# Mutating a minibinder against a Sulfuricurvum thioredoxin family protein

The target is a thioredoxin family protein from Sulfuricurvum sp.

Target sequence: MKKIILLALLTATLIGADITWQETFAHAQAKAKKESKPMLVIITTEQCRWCRKFEATTLSDDEIISKINTQFVPLHVTRDKSVYPKTLSAKMVPMSYFLDESGKVLYSMPGYWPVDDYQSILDDALRKAKK

Starting binder: DEEFEDEDEEFFDRLFREMARLYRETGGNREALKRRFRMMFGEDEEDEEIVEESFEKFLELFERRIRRRQ

Backbone model:
Amino acid sequence: MKKIILLALLTATLIGADITWQETFAHAQAKAKKESKPMLVIITTEQCRWCRKFEATTLSDDEIISKINTQFVPLHVTRDKSVYPKTLSAKMVPMSYFLDESGKVLYSMPGYWPVDDYQSILDDALRKAKK
Amino acid sequence: DEEFEDEDEEFFDRLFREMARLYRETGGNREALKRRFRMMFGEDEEDEEIVEESFEKFLELFERRIRRRQ
Repeated sequence: MKKIILLALLTATLIGADITWQETFAHAQAKAKKESKPMLVIITTEQCRWCRKFEATTLSDDEIISKINTQFVPLHVTRDKSVYPKTLSAKMVPMSYFLDESGKVLYSMPGYWPVDDYQSILDDALRKAKK
Repeated sequence: DEEFEDEDEEFFDRLFREMARLYRETGGNREALKRRFRMMFGEDEEDEEIVEESFEKFLELFERRIRRRQ
């Protein structure tokens, strides 16, 4: 029997169910340092049509979820409500910030992007995280 | 006023249309497009290296979206 295959399927299904958002910026940064992974900080507001579309389409794609959960430490914050570094400016939302494990911004991308474009954005962030 | 929240949702869409217009008018002049893009980060708060990196990726994706439009 192929127990290894069964375990792999269960793991993939669990990871692909939803993005595993960290609770605070401090928790995200600590995890990022421990696992040597870049952070992804997504900034939204409560009344943001494009944010809701981003969440319902791109951020709900199984491949996007898997890449975010395995290659990044993800954090979602609400502008003007959540506690996070003031240096992460978000004149427009949704806003994606990519930080290294020390909290230095590697790059950022404003706006809603469909799956294929966001895949490319995530890949670029991973390349920039290499020193 | 109450459009401030609507402005957040419409701002990116409006920026995209303005960038498309500017792209056509300037023949894709990179510095003109970057100047407009930079305004999204606030004029006085941005690390120039970060703006440059973000703009390079934005321009790549922006040009792909223009080509996909009929």

All structures here, and all gains or losses in binding, are computed rather than measured.

## Leu37, Asn54, Gln60 and Ile65

What happens when the binder has leucine in place of Phe37, asparagine in place of Ser54, glutamine in place of Glu60 and isoleucine in place of Arg65? The originals, respectively, touch target Pro110, hydrogen-bond to its Ser108 backbone, sit near its like-charged Asp124 and touch its Trp113.

Predicted affinity is far lower than for the starting design, which remains the running best. No reliable pose emerges, leaving the cause unclear.

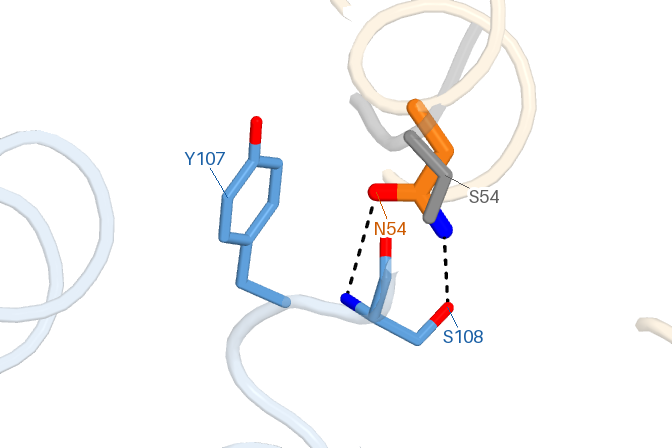
Asparagine in place of Ser54 near target Tyr107 and Ser108, with the old side chain gray, the new orange and the target blue. Dashes in these pictures mark polar contacts in a single prediction; some don't hold up in repeat predictions, and the text doesn't count them.

## Lys8 and Ser58

Can the binder take lysine in place of Asp8 and serine in place of Phe58? Loop residue Asp8 only grazes the target, while Phe58, in helix 3, rests on target Met109 and Trp113.

Both together are predicted to be tolerated, without displacing the running best. Lys8 makes no lasting contact and Ser58 still reaches Trp113, suggesting that a ring is dispensable there.

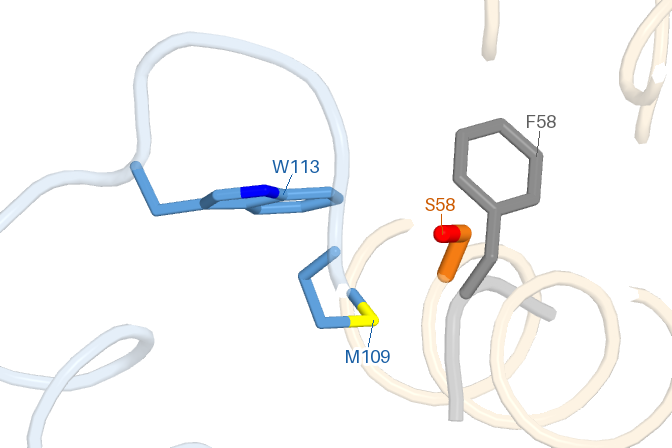
Serine in place of Phe58, with target Met109 and Trp113.

## Arg5, Tyr41, Glu58 and Gln68

What about arginine in place of Glu5, tyrosine in place of Phe41, glutamate in place of Phe58 and glutamine in place of Arg68? Of these binder residues, only Phe58 does more than brush the target.

This candidate is predicted to weaken binding greatly, and its pose is uncertain. A charge beside nonpolar target Met109 and Trp113 may be costly, but Glu58 is not tested alone.

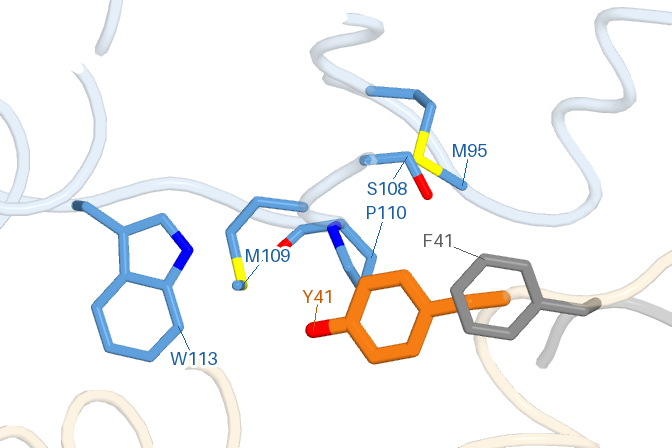
Tyrosine in place of Phe41, laid onto the earlier pose, near target Met95, Ser108 and Pro110.

## Asp9, Lys12, Asp53 and Val57

How does the binder fare with aspartate in place of Glu9, lysine in place of Phe12, aspartate in place of Glu53 and valine in place of Lys57? Glu9 makes a backbone hydrogen bond with target Trp50, and Phe12 touches target Met92 and Gly111. Glu53 and Lys57 form salt bridges with target Lys128 and Asp124, respectively.

Predicted affinity is lower, with no dependable pose. One possible reason is that valine can replace neither lysine's charge nor its long reach across target Tyr107, Met109 and Ile121.

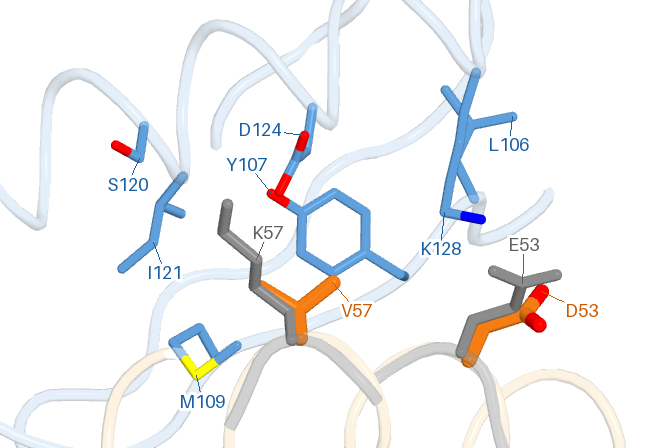
Valine in place of Lys57 and aspartate in place of Glu53, near target Tyr107, Asp124 and Lys128.

## Tyr13, Asn41, Ile58 and Lys61

What follows from tyrosine in place of Asp13, asparagine in place of Phe41, isoleucine in place of Phe58 and lysine in place of Leu61? Binder Asp13 and Phe41 skim the target, while Phe58 and Leu61 share its Trp113. Leu61 also meets target Asp117 and Ile121.

The set is predicted to be severely damaging. Without a trustworthy pose, lost hydrophobic packing is only a guess.

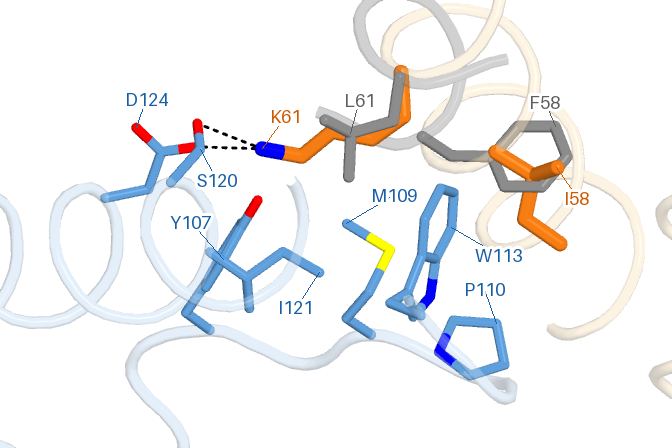
Lysine in place of Leu61 and isoleucine in place of Phe58, near target Met109, Trp113 and Ile121.

## Met11 and Leu50

Does it matter if the binder has methionine in place of Phe11 and leucine in place of Ile50? Phe11, in helix 1, touches target Met92, and Ile50, in helix 3, touches target Val105.

Predicted affinity is far higher, and this candidate becomes the running best. Met11 lies against target Trp50, Leu50 reaches both Val105 and Tyr107 on a target strand, and binder Phe41 gains target Tyr97. The reshaped nonpolar side chains probably fit better, though their contributions cannot be separated.

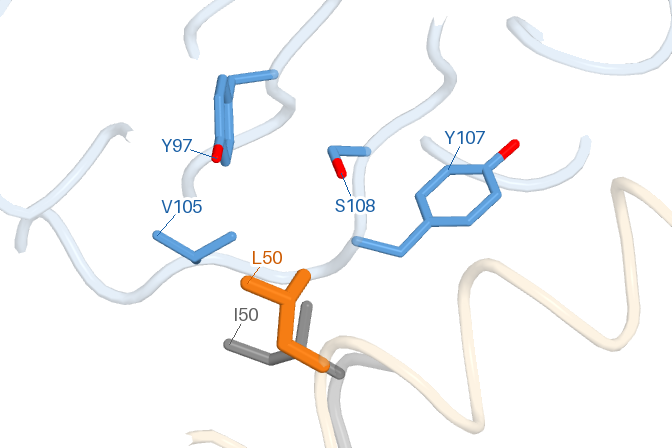
Leucine in place of Ile50, with target Val105 and Tyr107.

## Trp12 and Asp53

What would tryptophan in place of Phe12 and aspartate in place of Glu53 do? Binder Phe12 now touches target Tyr112, and Glu53 pairs with target Lys128.

Predicted affinity is about the same, so the running best stands. The pose shifts: Trp12 spreads over target Trp50, Met92 and Pro110 through Trp113, and Asp53 keeps the salt bridge. Binder Met40 loses its backbone hydrogen bonds to the target, which may offset the added packing.

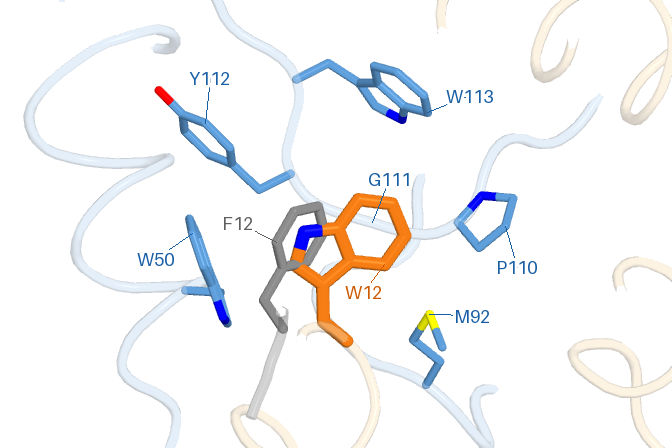
Tryptophan in place of Phe12, with the old binder laid onto the new pose, near target Trp50, Met92 and Tyr112.

## Asp5 and Asp7

Do aspartate in place of Glu5 and aspartate in place of Glu7 make a difference? In this binder loop, Glu5 has no stable contact and Glu7 grazes target Arg49.

The mutations are predicted to be tolerated but are not kept. Neither aspartate engages the target, so shortening these peripheral acids likely matters little.

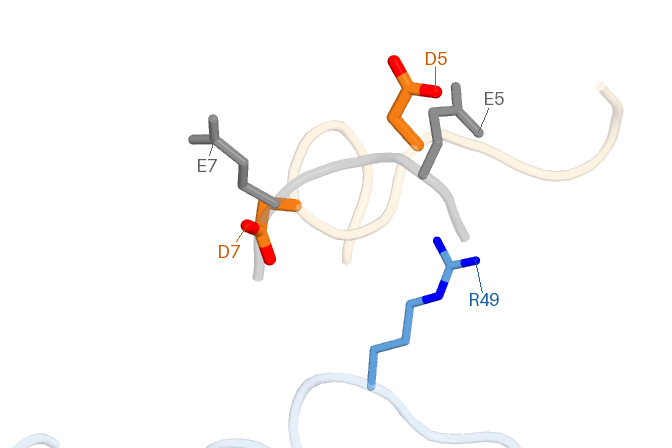
Aspartate in place of both Glu5 and Glu7, with target Arg49.

## Trp9 and Asp40

What comes of tryptophan in place of Glu9 and aspartate in place of Met40? Binder Glu9 hardly meets the target. Met40, in helix 2, touches target Met92 and Pro110 and shares backbone hydrogen bonds with its Lys91 and Met92.

The pair is predicted to weaken binding. Trp9 gains target Trp50, but Asp40 retains only the Met92 packing. A carboxylate may suit that nonpolar patch poorly.

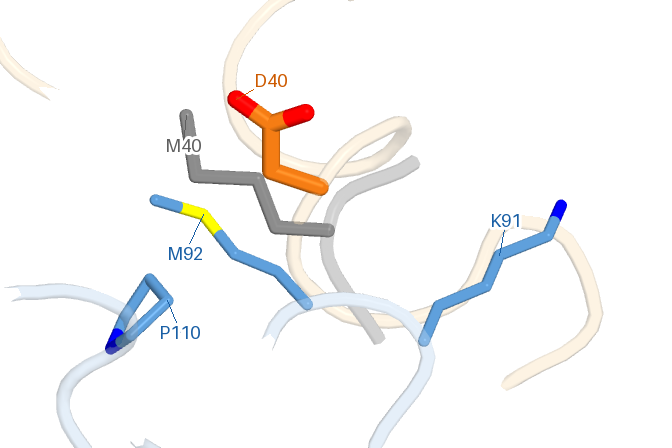
Aspartate in place of Met40, with target Lys91, Met92 and Pro110.

## Ile41, Gln45, Lys53 and Glu57

How about isoleucine in place of Phe41, glutamine in place of Glu45, lysine in place of Glu53 and glutamate in place of Lys57? Binder Phe41 lies on target Met95, Tyr97 and Ser108, and Glu45 brushes target Ser89. Glu53 and Lys57 still hold their salt bridges.

Predicted affinity is much lower, and the binder cannot be placed with confidence. The reversed charges would plausibly repel target Lys128 and Asp124, although the other mutations may contribute.

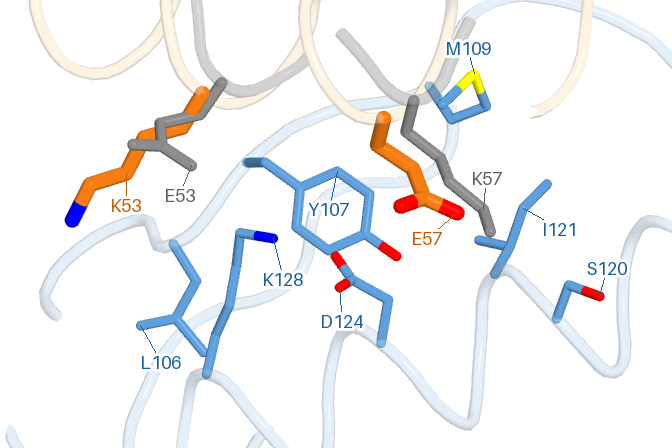
Glutamate in place of Lys57 and lysine in place of Glu53, near target Asp124 and Lys128.

## Gln50 and Gln65

How does helix 3 respond to glutamine in place of Leu50 and glutamine in place of Arg65? Binder Leu50 covers target Val105 and Tyr107, while Arg65 lightly touches target Trp113, Pro114 and Asp117.

This is predicted to be damaging. The glutamines hydrogen-bond to target Ser108 and Asp117, respectively, but the Tyr107 contact at position 50 disappears. The new polar bonds may not repay the lost packing.

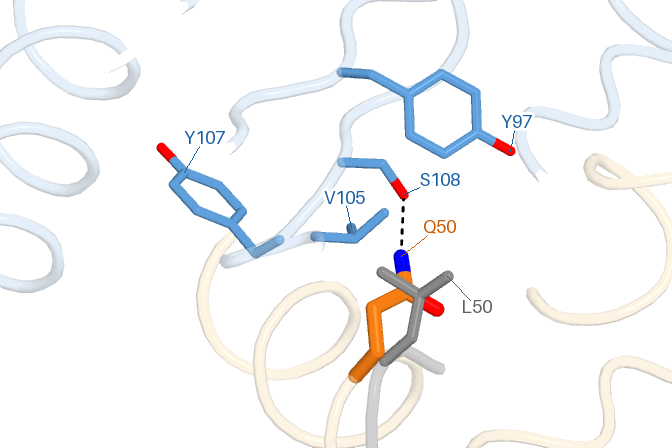
Glutamine in place of Leu50, with target Val105, Tyr107 and Ser108.

## Trp12, Met16, Ile40 and Ile45

What if the binder carries tryptophan in place of Phe12, methionine in place of Phe16, isoleucine in place of Met40 and isoleucine in place of Glu45? Phe12 touches target Tyr112, and Met40 holds target Lys91, Met92 and Pro110. Phe16 and Glu45 make little or no contact.

The combination is predicted to strengthen binding and becomes the running best. Trp12 again spans target Trp50, Met92 and Pro110 through Trp113, and binder Asp13 gains a hydrogen bond to Trp50. The other new residues scarcely reach the target. The broad indole ring may help, but it brought no gain alongside Asp53, so credit belongs to the group.

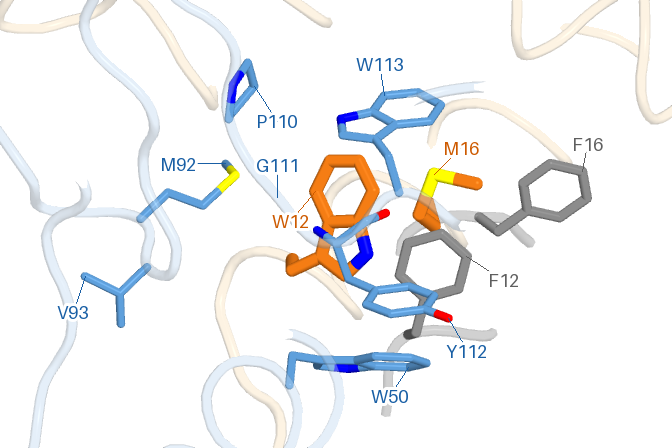
Tryptophan in place of Phe12 and methionine in place of Phe16, with the old binder laid onto the new pose, near target Trp50, Met92 and Trp113.

## Leu11 and Phe61

Where do leucine in place of Met11 and phenylalanine in place of Leu61 lead? Binder Met11 now rests on target Met92, and Leu61 on target Trp113, Asp117 and Ile121.

Predicted affinity is sharply lower. Leu11 keeps Met92, while Phe61 loses Ile121. The rigid ring may fit poorly against the target helix, though Leu11 could share the blame.

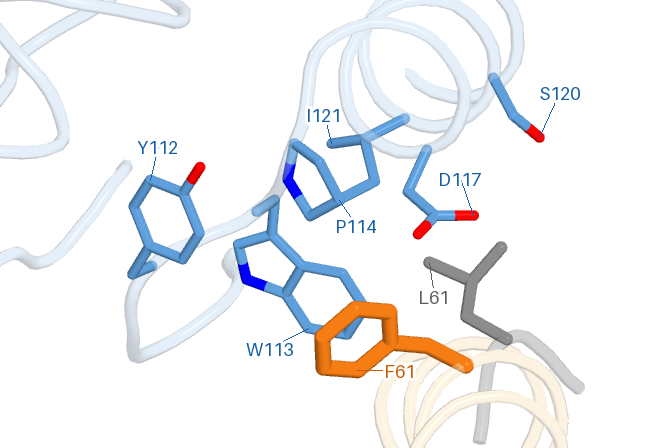
Phenylalanine in place of Leu61, with target Trp113, Asp117 and Ile121.

## Tyr41 and Asp60

What is the effect of tyrosine in place of Phe41 and aspartate in place of Glu60? Binder Phe41 touches target Met95 and Pro110, and Glu60 sits near the like charge of target Asp124.

Predicted affinity is essentially unchanged, as is the running best. Tyr41 preserves the packing and hydrogen-bonds to target Ser108, while Asp60 makes no lasting contact. The hydroxyl may merely trade bonds to water for one to the target.

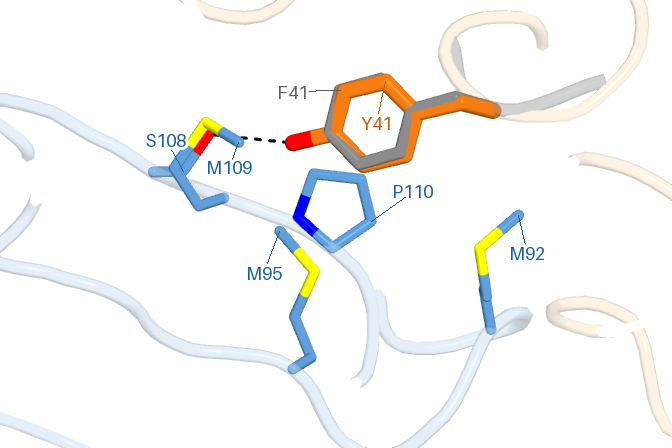
Tyrosine in place of Phe41, with target Met95, Ser108 and Pro110.

## Tyr4, Leu8, Ala43 and Pro44

How do the binder's loops take tyrosine in place of Phe4, leucine in place of Asp8, alanine in place of Glu43 and proline in place of Asp44? Only Asp44 has a consistent contact, with target Lys91.

These mutations are predicted to weaken binding. Ala43 gains a backbone hydrogen bond with target Tyr97, but Pro44 loses Lys91. Proline might constrain the loop, although the contacts offer no clear explanation.

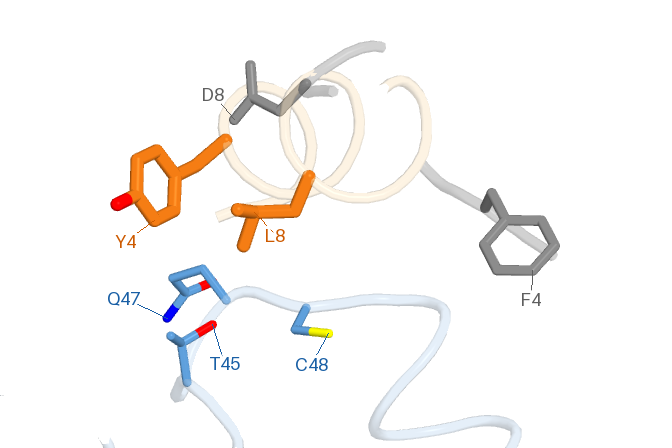
Leucine in place of Asp8 and tyrosine in place of Phe4, with the old binder laid onto the new pose, near target Thr45, Gln47 and Cys48.

## Val13, Met40, Leu54 and His68

What results from valine in place of Asp13, methionine in place of Ile40, leucine in place of Ser54 and histidine in place of Arg68? Binder Asp13 pairs with target Arg49 and hydrogen-bonds to its Trp50, while Ser54 hydrogen-bonds to target Ser108. Ile40 and Arg68 make little or no contact.

The candidate is predicted to be highly damaging. Val13 and Leu54 still touch the target, and Met40 meets its Met92, but the polar bonds at 13 and 54 vanish, a likely cost.

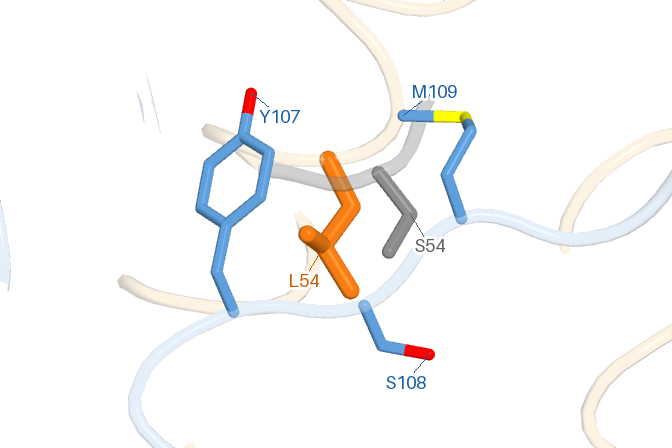
Leucine in place of Ser54, with target Tyr107, Ser108 and Met109.

## What the predictions favor

The best design overall carries Met11, Trp12, Met16, Ile40, Ile45 and Leu50. Its modelled interface is confident, and its predicted affinity is far higher than at the start.

Final binder: DEEFEDEDEEMWDRLMREMARLYRETGGNREALKRRFRMIFGEDIEDEELVEESFEKFLELFERRIRRRQ

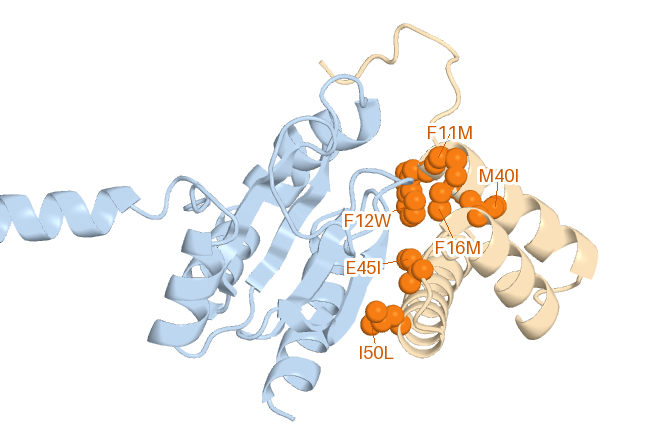
The final complex, with the target pale blue, the binder pale orange and side chains that differ from the start as orange spheres.

The predictions favor well-fitted nonpolar side chains on the binder: methionine at 11 against target Met92, an aromatic at 12 near target Trp50 and Tyr112, and rings at 37 and 41 on target Pro110. In helix 3, they favor leucine at 50 over target Val105 and Tyr107, and leucine at 61 between target Trp113 and Ile121.

Around this packing, they favor matched polar partners: binder Asp13 with target Arg49, Ser54 with target Ser108, an acid at 53 with target Lys128, Lys57 with target Asp124, and Arg64 and Arg65 with target Asp117.

Because mutations come in groups, the cautions are inferences. The predictions argue against reversing the charges at binder positions 53 and 57, placing acids at 40 or 58, making 50 polar, putting a ring at 61, or trading the polar bonds at 13 and 54 for hydrophobic contact.